# Mutational analysis of a nanobody designed against thioredoxin

The target is thioredoxin: MERFEDLITSNIPVLVDFFAEWCGPCKAMKPILEELKGIKGEKVRIVKVDVDKHKEIAAYYQIQSVPTLMIFKNGKQLWRQSGVMRANDLSTILAQYE

The starting nanobody, numbered sequentially along its chain, is: EVKLVESGGGLVQPGGSLRLSCAASGFTFSSYAMAWYRQTPGKQRDLVADISSSGSTYYGDSVKGRFTISRDNTKNTVYLQMNSLKPEDTAVYYCTAEPEDNGIYLFDQPSWGQGTQVTVSS

Backbone model:
Amino acid sequence: MERFEDLITSNIPVLVDFFAEWCGPCKAMKPILEELKGIKGEKVRIVKVDVDKHKEIAAYYQIQSVPTLMIFKNGKQLWRQSGVMRANDLSTILAQYE
Amino acid sequence: EVKLVESGGGLVQPGGSLRLSCAASGFTFSSYAMAWYRQTPGKQRDLVADISSSGSTYYGDSVKGRFTISRDNTKNTVYLQMNSLKPEDTAVYYCTAEPEDNGIYLFDQPSWGQGTQVTVSS
């Protein structure tokens, strides 16, 4: 499988969901990400990262709470926010980088 | 090469049960998240249930309490036990595998099986 550093070089927006299995609010993101995929289809790639299995990535991006959402395109971090978000809000944000 | 082969579908009366199986090959099964999706003609795919490599499960609201996802890493197989079936459960059921490298998941690009038809009709 591609390394995380390679995944974020995509020429379409990559939404990254940093999560942990112990995180209750993180479970709310799963149905939201499915709704978002239904809205955006091929206009977004969605990647989830378990912060406990990738402490080095979590430290590099200074992930201090979960869930934390980030958008990458062409290797650049374009946006980030901590907390659960609605699919429509994410769709609107993603449209800015398409 | 990833291969997923679903089986166990068929015609069943409302209230009945079916057990779907998905045999997997071509990857390290214990390191993949597995899921069942379903699709009716003209509609988008719905997540039915998933199970992480560590065994954590998630169920869609319409099936919670009636369906059970499980995995057997010794047989490279994921199962969906479907009880109390309703006509609205009629769909093609797809097994999926999400490529995972130790906690990194490609949520929007799973490998898909060919599907197995489940029809719930009186």
């Amino acid at each position: 499988m591609e390394r995380f550093e390679d995944l974020i070089t995509s020429n379409i927006p990559v939404l990254v969901d940093f999560f942990a299995e112990w995180c209750g609010p993180c479970k709310a993101m799963k149905p939201i990400l499915e709704e978002l995929k239904g809205i955006k289809g091929e206009k977004v790639r969605i990647v989830k990262v378990d912060v406990d299995k990738h402490k080095e990535i979590a430290a590099y991006y200074q992930i201090q709470s979960v869930p934390t959402l980030m958008i990458f395109k062409n290797g650049k971090q374009l946006w980030r926010q901590s907390g659960v978000m609605r699919a429509n809000d994410l769709s609107t944000i993603l449209a800015q980088y398409e | 090469e990833v291969k997923l082969v679903e089986s166990g579908g068929g015609l069943v009366q409302p209230g009945g049960s079916l057990r779907l199986s998905c045999a997997a090959s071509g990857f390290t099964f214990s390191s993949y998240a597995m899921a069942w999706y379903r699709q009716t003609p003209g509609k988008q795919r719905d997540l039915v249930a998933d199970i992480s490599s560590s065994g954590s499960t998630y169920y869609g609201d319409s099936v919670k309490g009636r369906f059970t996802i499980s995995r057997d890493n010794t047989k490279n197989t994921v199962y969906l036990q479907m009880n109390s079936l309703k006509p609205e459960d009629t769909a093609v059921y797809y097994c999926t595998a999400e490529p995972e490298d130790n906690g990194i998941y490609l949520f929007d690009q799973p490998s898909w099986g060919q599907g197995t038809q489940v029809t719930v009709s009186s």

None of these binders has been made or assayed, so all structures and binding effects are predictions.

## Trial 1. Y32E + S56T + Y58N + D108E

Y32E + S56T + Y58N + D108E reduces predicted binding relative to the starting design, the initial baseline. Of these binder residues, only D108 in CDR3 is well engaged, lying against target K37, R45 and I46. Lengthening it may disturb that fit, but the variant cannot be placed reliably, and no single mutation can be blamed.

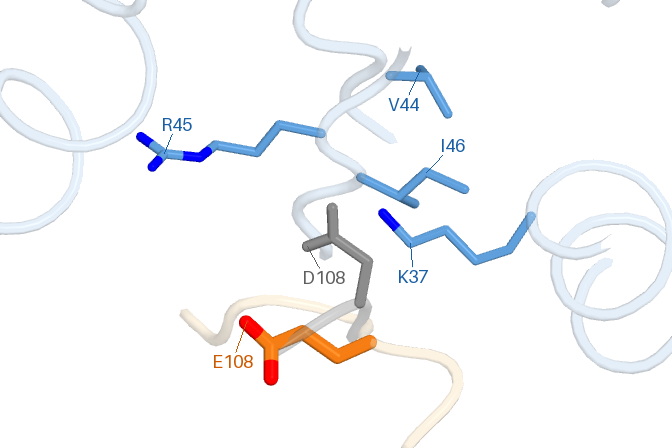
D108E beside target K37, R45 and I46, with the old side chain gray, the new one orange and target residues blue. Dashes in these pictures mark polar contacts in a single prediction; the description keeps to bonds found in a majority of the models.

## Trial 2. E98R + L106E + F107Y + Q109I

The CDR3 set E98R + L106E + F107Y + Q109I is predicted to be damaging. In the baseline, binder L106 rests on target M1 and L7, and binder F107 on target L33, E34, I46 and K48. The new contacts are uncertain, although a carboxylate would plausibly suit the leucine's nonpolar site poorly.

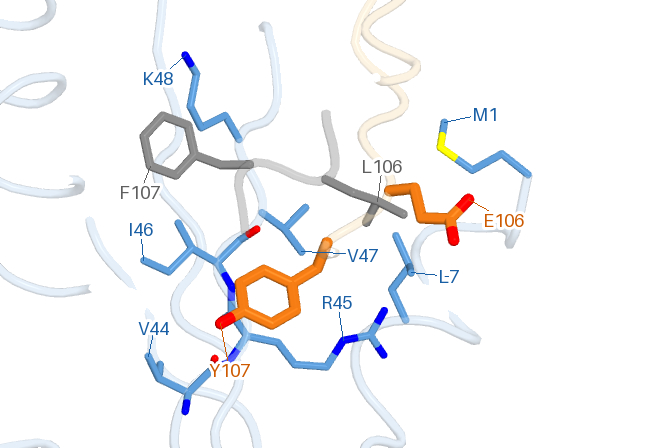
F107Y and L106E, overlaid on the baseline pose, near target M1, L7, I46 and K48.

## Trial 3. N102G

N102G gives a predicted loss. Binder N102 forms a backbone hydrogen bond to target H54, which glycine could in principle retain. With no dependable pose for the variant, the contacts leave the loss unexplained.

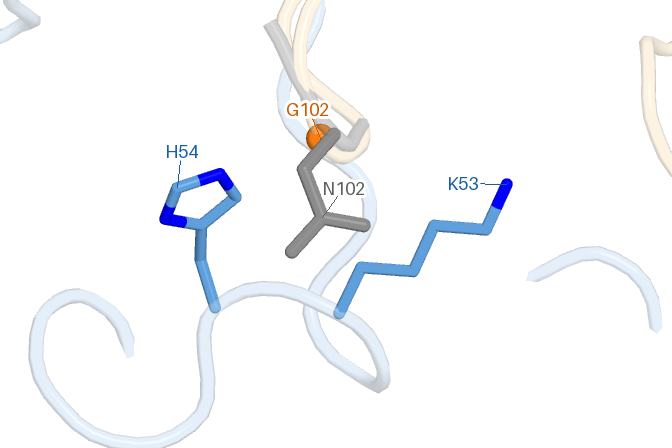
N102G beside target K53 and H54.

## Trial 4. D101L

D101L is predicted to diminish binding. Binder D101, in CDR3, lies against target M1, a seemingly suitable partner for leucine, yet the variant finds no clear binding mode. The loop may prefer an acidic or polar residue here.

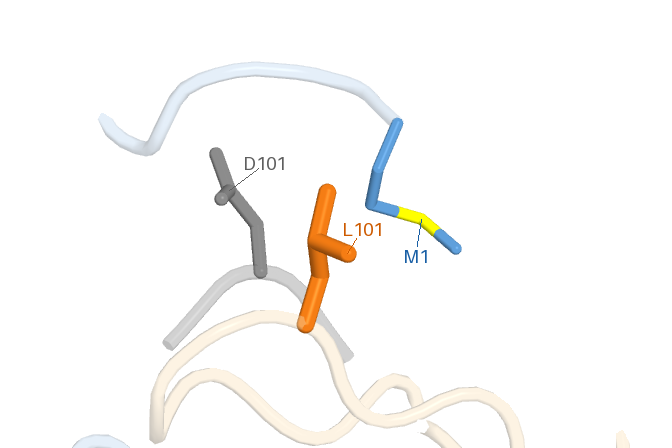
D101L next to target M1.

## Trial 5. D101E

With D101E, predicted binding is essentially unchanged, and the baseline stays. Glutamate preserves both the charge and the contact with target M1, which may explain the tolerance. Binder framework residue Y37 gains a contact with target P31, without evident benefit.

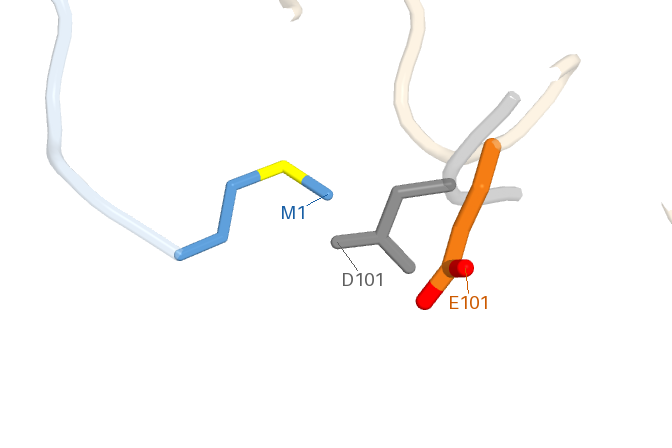
D101E near target M1, with the old binder overlaid on the new pose.

## Trial 6. E98Q + D101E + N102G + P110T

E98Q + D101E + N102G + P110T improves predicted binding and becomes the baseline. Binder E101 still meets target M1, and binder G102 keeps the backbone hydrogen bond to target H54. Binder Q98 has no steady partner, the new threonine only grazes target E34, and binder E100 loses its salt bridge to target K53.

No mutation can be credited individually. Since N102G alone gives a predicted loss, its effect appears to depend on the rest of CDR3.

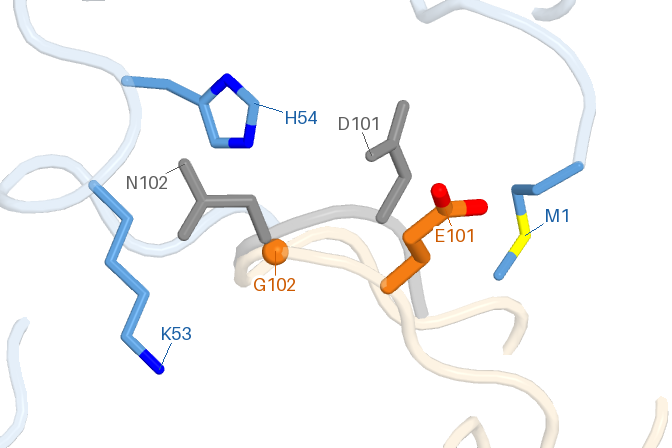
N102G and D101E with target M1, K53 and H54.

## Trial 7. S56R + E101D + L106E + F107D

A large predicted loss follows S56R + E101D + L106E + F107D. Two hydrophobic CDR3 residues become acidic, one formerly against target M1 and L7, the other beside target I46 and E34. Charge burial and repulsion are possible causes, but the variant's placement is too uncertain to confirm either.

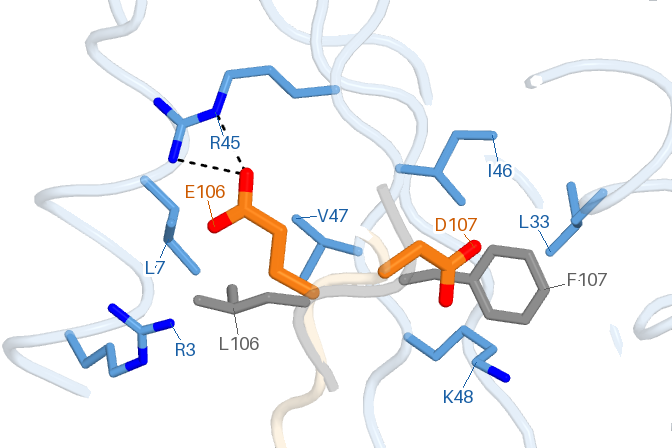
F107D and L106E near target L7, L33, I46 and K48.

## Trial 8. Y58A + G103R + Y105N + Q109L

Y58A + G103R + Y105N + Q109L is far inferior by the score, and yields no reliable pose. In the baseline, binder G103 and Y105 pair backbone to backbone with target strand residues D50 and K48. Binder Y105 also covers target F19, while binder Y58 meets target K27. Removing both rings and replacing the compact glycine could undermine packing and strand pairing together.

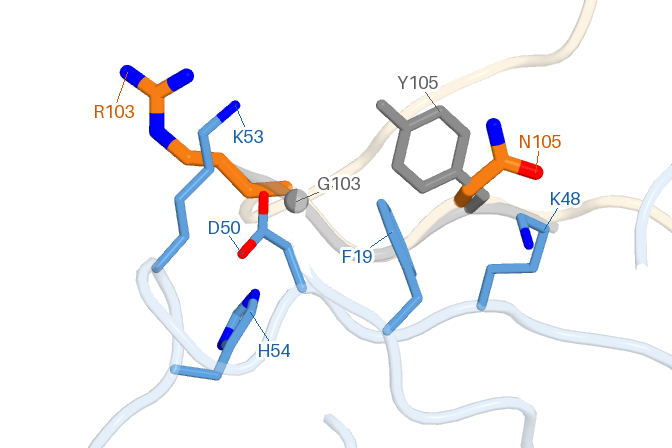
Y105N and G103R near target F19, K48 and D50.

## Trial 9. I104M

I104M reduces predicted binding. The baseline isoleucine touches target H54, whereas methionine reaches target M1, F4, L7, V47 and V49. Further along CDR3, however, binder D108 loses its backbone hydrogen bonds with target K37 and I46 and its packing against target R45. Broader hydrophobic contact at one position seems to cost the loop its fit at another.

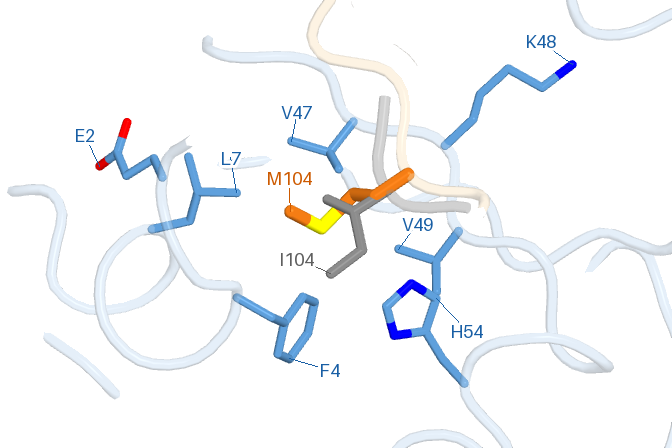
I104M among target F4, L7, V47, V49 and H54.

## Trial 10. S54D + S56T + L106Y + D108E

S54D + S56T + L106Y + D108E is predicted to be severely damaging. The two CDR2 serines only brush the target. By contrast, binder L106 contacts target M1 and L7, and binder D108 in this baseline forms a salt bridge with target R45 and hydrogen bonds with target I46. The CDR3 mutations are thus the likelier causes, though their new contacts are unresolved.

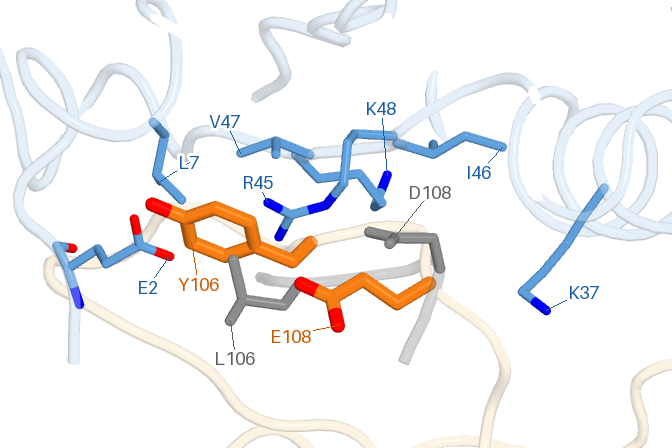
D108E and L106Y, overlaid on the baseline pose, near target L7, K37, R45 and I46.

## Trial 11. L106Y

On its own, L106Y sharply reduces predicted binding. The variant has no trustworthy pose, but a bulky ring with a polar hydroxyl presumably fits poorly against target M1 and L7. This mutation could suffice to explain the preceding trial.

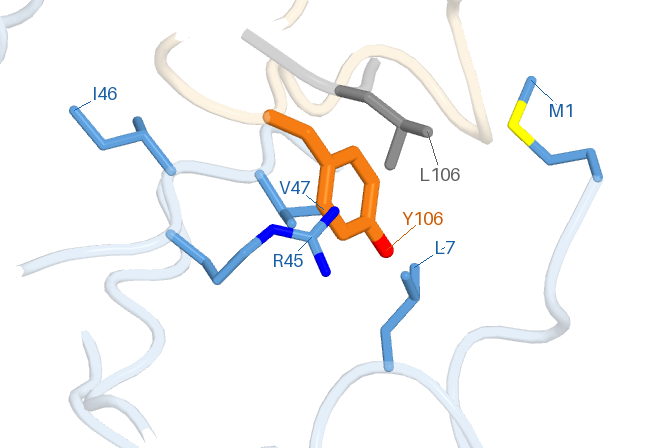
L106Y, superposed on the baseline pose, beside target M1 and L7.

## Trial 12. D50I + Y58F + G102N + D108E

D50I + Y58F + G102N + D108E produces a large predicted loss. Isoleucine cannot maintain the salt bridge from binder D50, in CDR2, to target K30. The other mutations alter the binder's partners for target K27, H54 and R45, respectively. The resulting complex is poorly defined, and these effects cannot be separated.

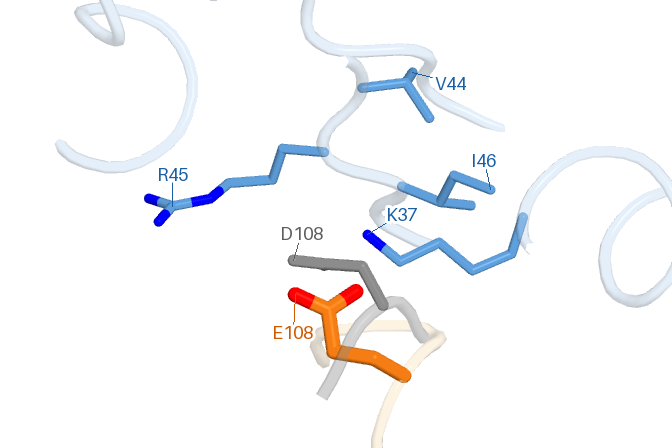
D108E with target K37, V44, R45 and I46.

## Trial 13. D108W

D108W is predicted to diminish binding greatly. Tryptophan touches only target K37, giving up the salt bridge to target R45 and the hydrogen bonds to target I46. Binder L106 also leaves target M1, and binder E100 approaches the like charge of target E21. New contacts from binder Y37 to target K30 and binder S52 to target E21 apparently cannot compensate.

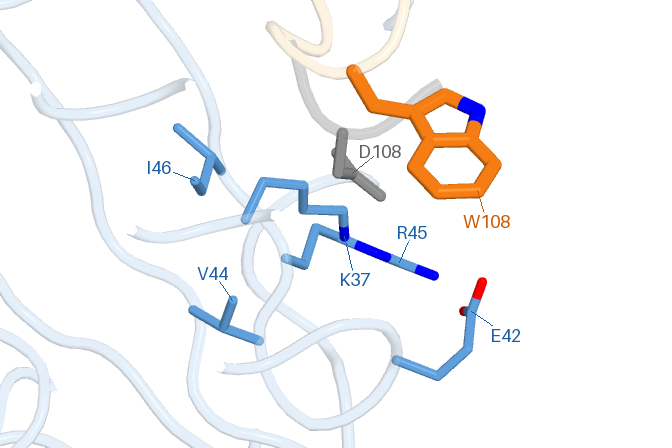
D108W beside target K37, R45 and I46.

## Trial 14. L106I

Under L106I, predicted binding is greatly reduced, and no reliable pose emerges. Isoleucine matches leucine in size and nonpolar character but branches nearer the backbone. Together with L106Y, this suggests that the site at target M1 and L7 selects for shape as well as hydrophobicity.

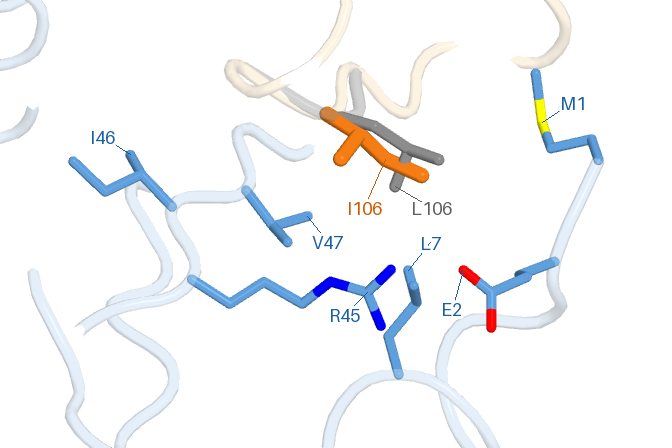
L106I near target M1, L7 and V47.

## Trial 15. F107G

F107G is predicted to boost binding greatly and is carried into the baseline. Glycine gives up the ring's packing against target L33, E34, I46 and K48 but retains the backbone pairing with target I46. Binder Q98 and T110 gain hydrogen bonds to target E34, and binder I104 reaches target V49, although binder D108 loses its backbone bond to target K37.

The ring may have obstructed a closer fit of its neighbors. The earlier tyrosine and aspartate variants do not test this idea, since both carry other mutations, including L106E.

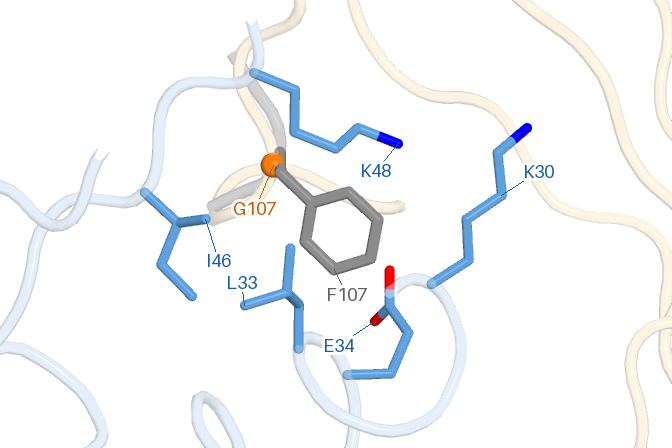
F107G with target K30, L33, E34, I46 and K48.

## Trial 16. D108E

D108E alone is far inferior by the score. Glutamate keeps the salt bridge to target R45 and a hydrogen bond to the backbone of target I46, but loses its packing and backbone pairing with that isoleucine. Binder I104 also leaves target V49, while binder E101 gains a hydrogen bond to the backbone of target M1. Because the charge is conserved, the extra methylene probably displaces the loop from the strand.

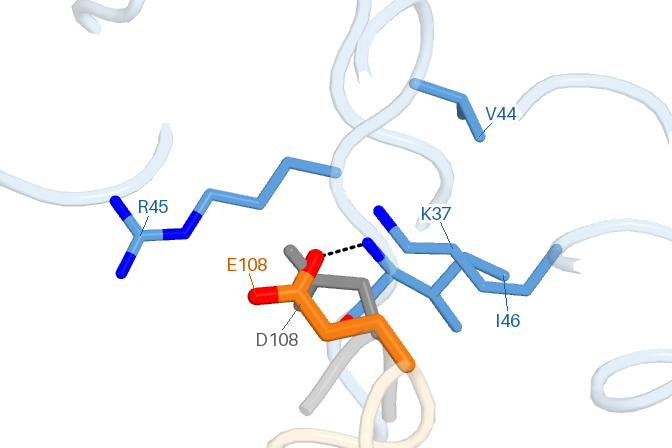
D108E against target K37, R45 and I46.

## The final design and the target's preferences

The best design, from trial 15, carries E98Q + D101E + N102G + F107G + P110T, and its predicted binding is greatly improved over the start.

Its sequence is: EVKLVESGGGLVQPGGSLRLSCAASGFTFSSYAMAWYRQTPGKQRDLVADISSSGSTYYGDSVKGRFTISRDNTKNTVYLQMNSLKPEDTAVYYCTAQPEEGGIYLGDQTSWGQGTQVTVSS

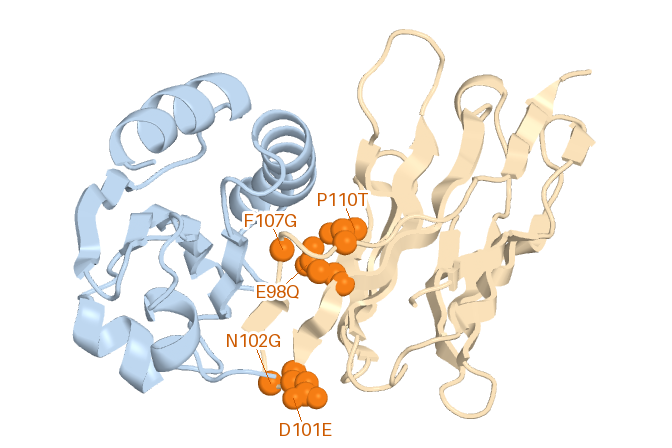
The final complex, with thioredoxin pale blue, the nanobody pale orange and side chains that differ from the start as orange spheres.

The predictions favor a CDR3 that runs along a target strand. In the confidently modelled final interface, binder G103 pairs its backbone with target D50, binder Y105 with target K48, and binder G107 and D108 with target I46. Single mutations give the clearest side-chain preferences on the binder: an acid at 101, isoleucine over methionine at 104, leucine at 106 against target M1 and L7, glycine over phenylalanine at 107, and the short aspartate at 108 facing target R45.

Other features appear in the model but are not tested singly. Aromatic binder Y105 and Y58 lie on target F19 and K27, respectively, acidic binder D50 bridges target K27 and K30, and polar binder Q98 and T110 hydrogen-bond to target E34. The binder's framework residues Y37, L47 and W112 add packing along the same helix.

The predictions argue against enlarging binder position 108, reshaping the leucine at 106, or introducing glycine at 102 without its accompanying mutations. More broadly, they disfavor extra side-chain packing that comes at the expense of the loop's fit along the target strand.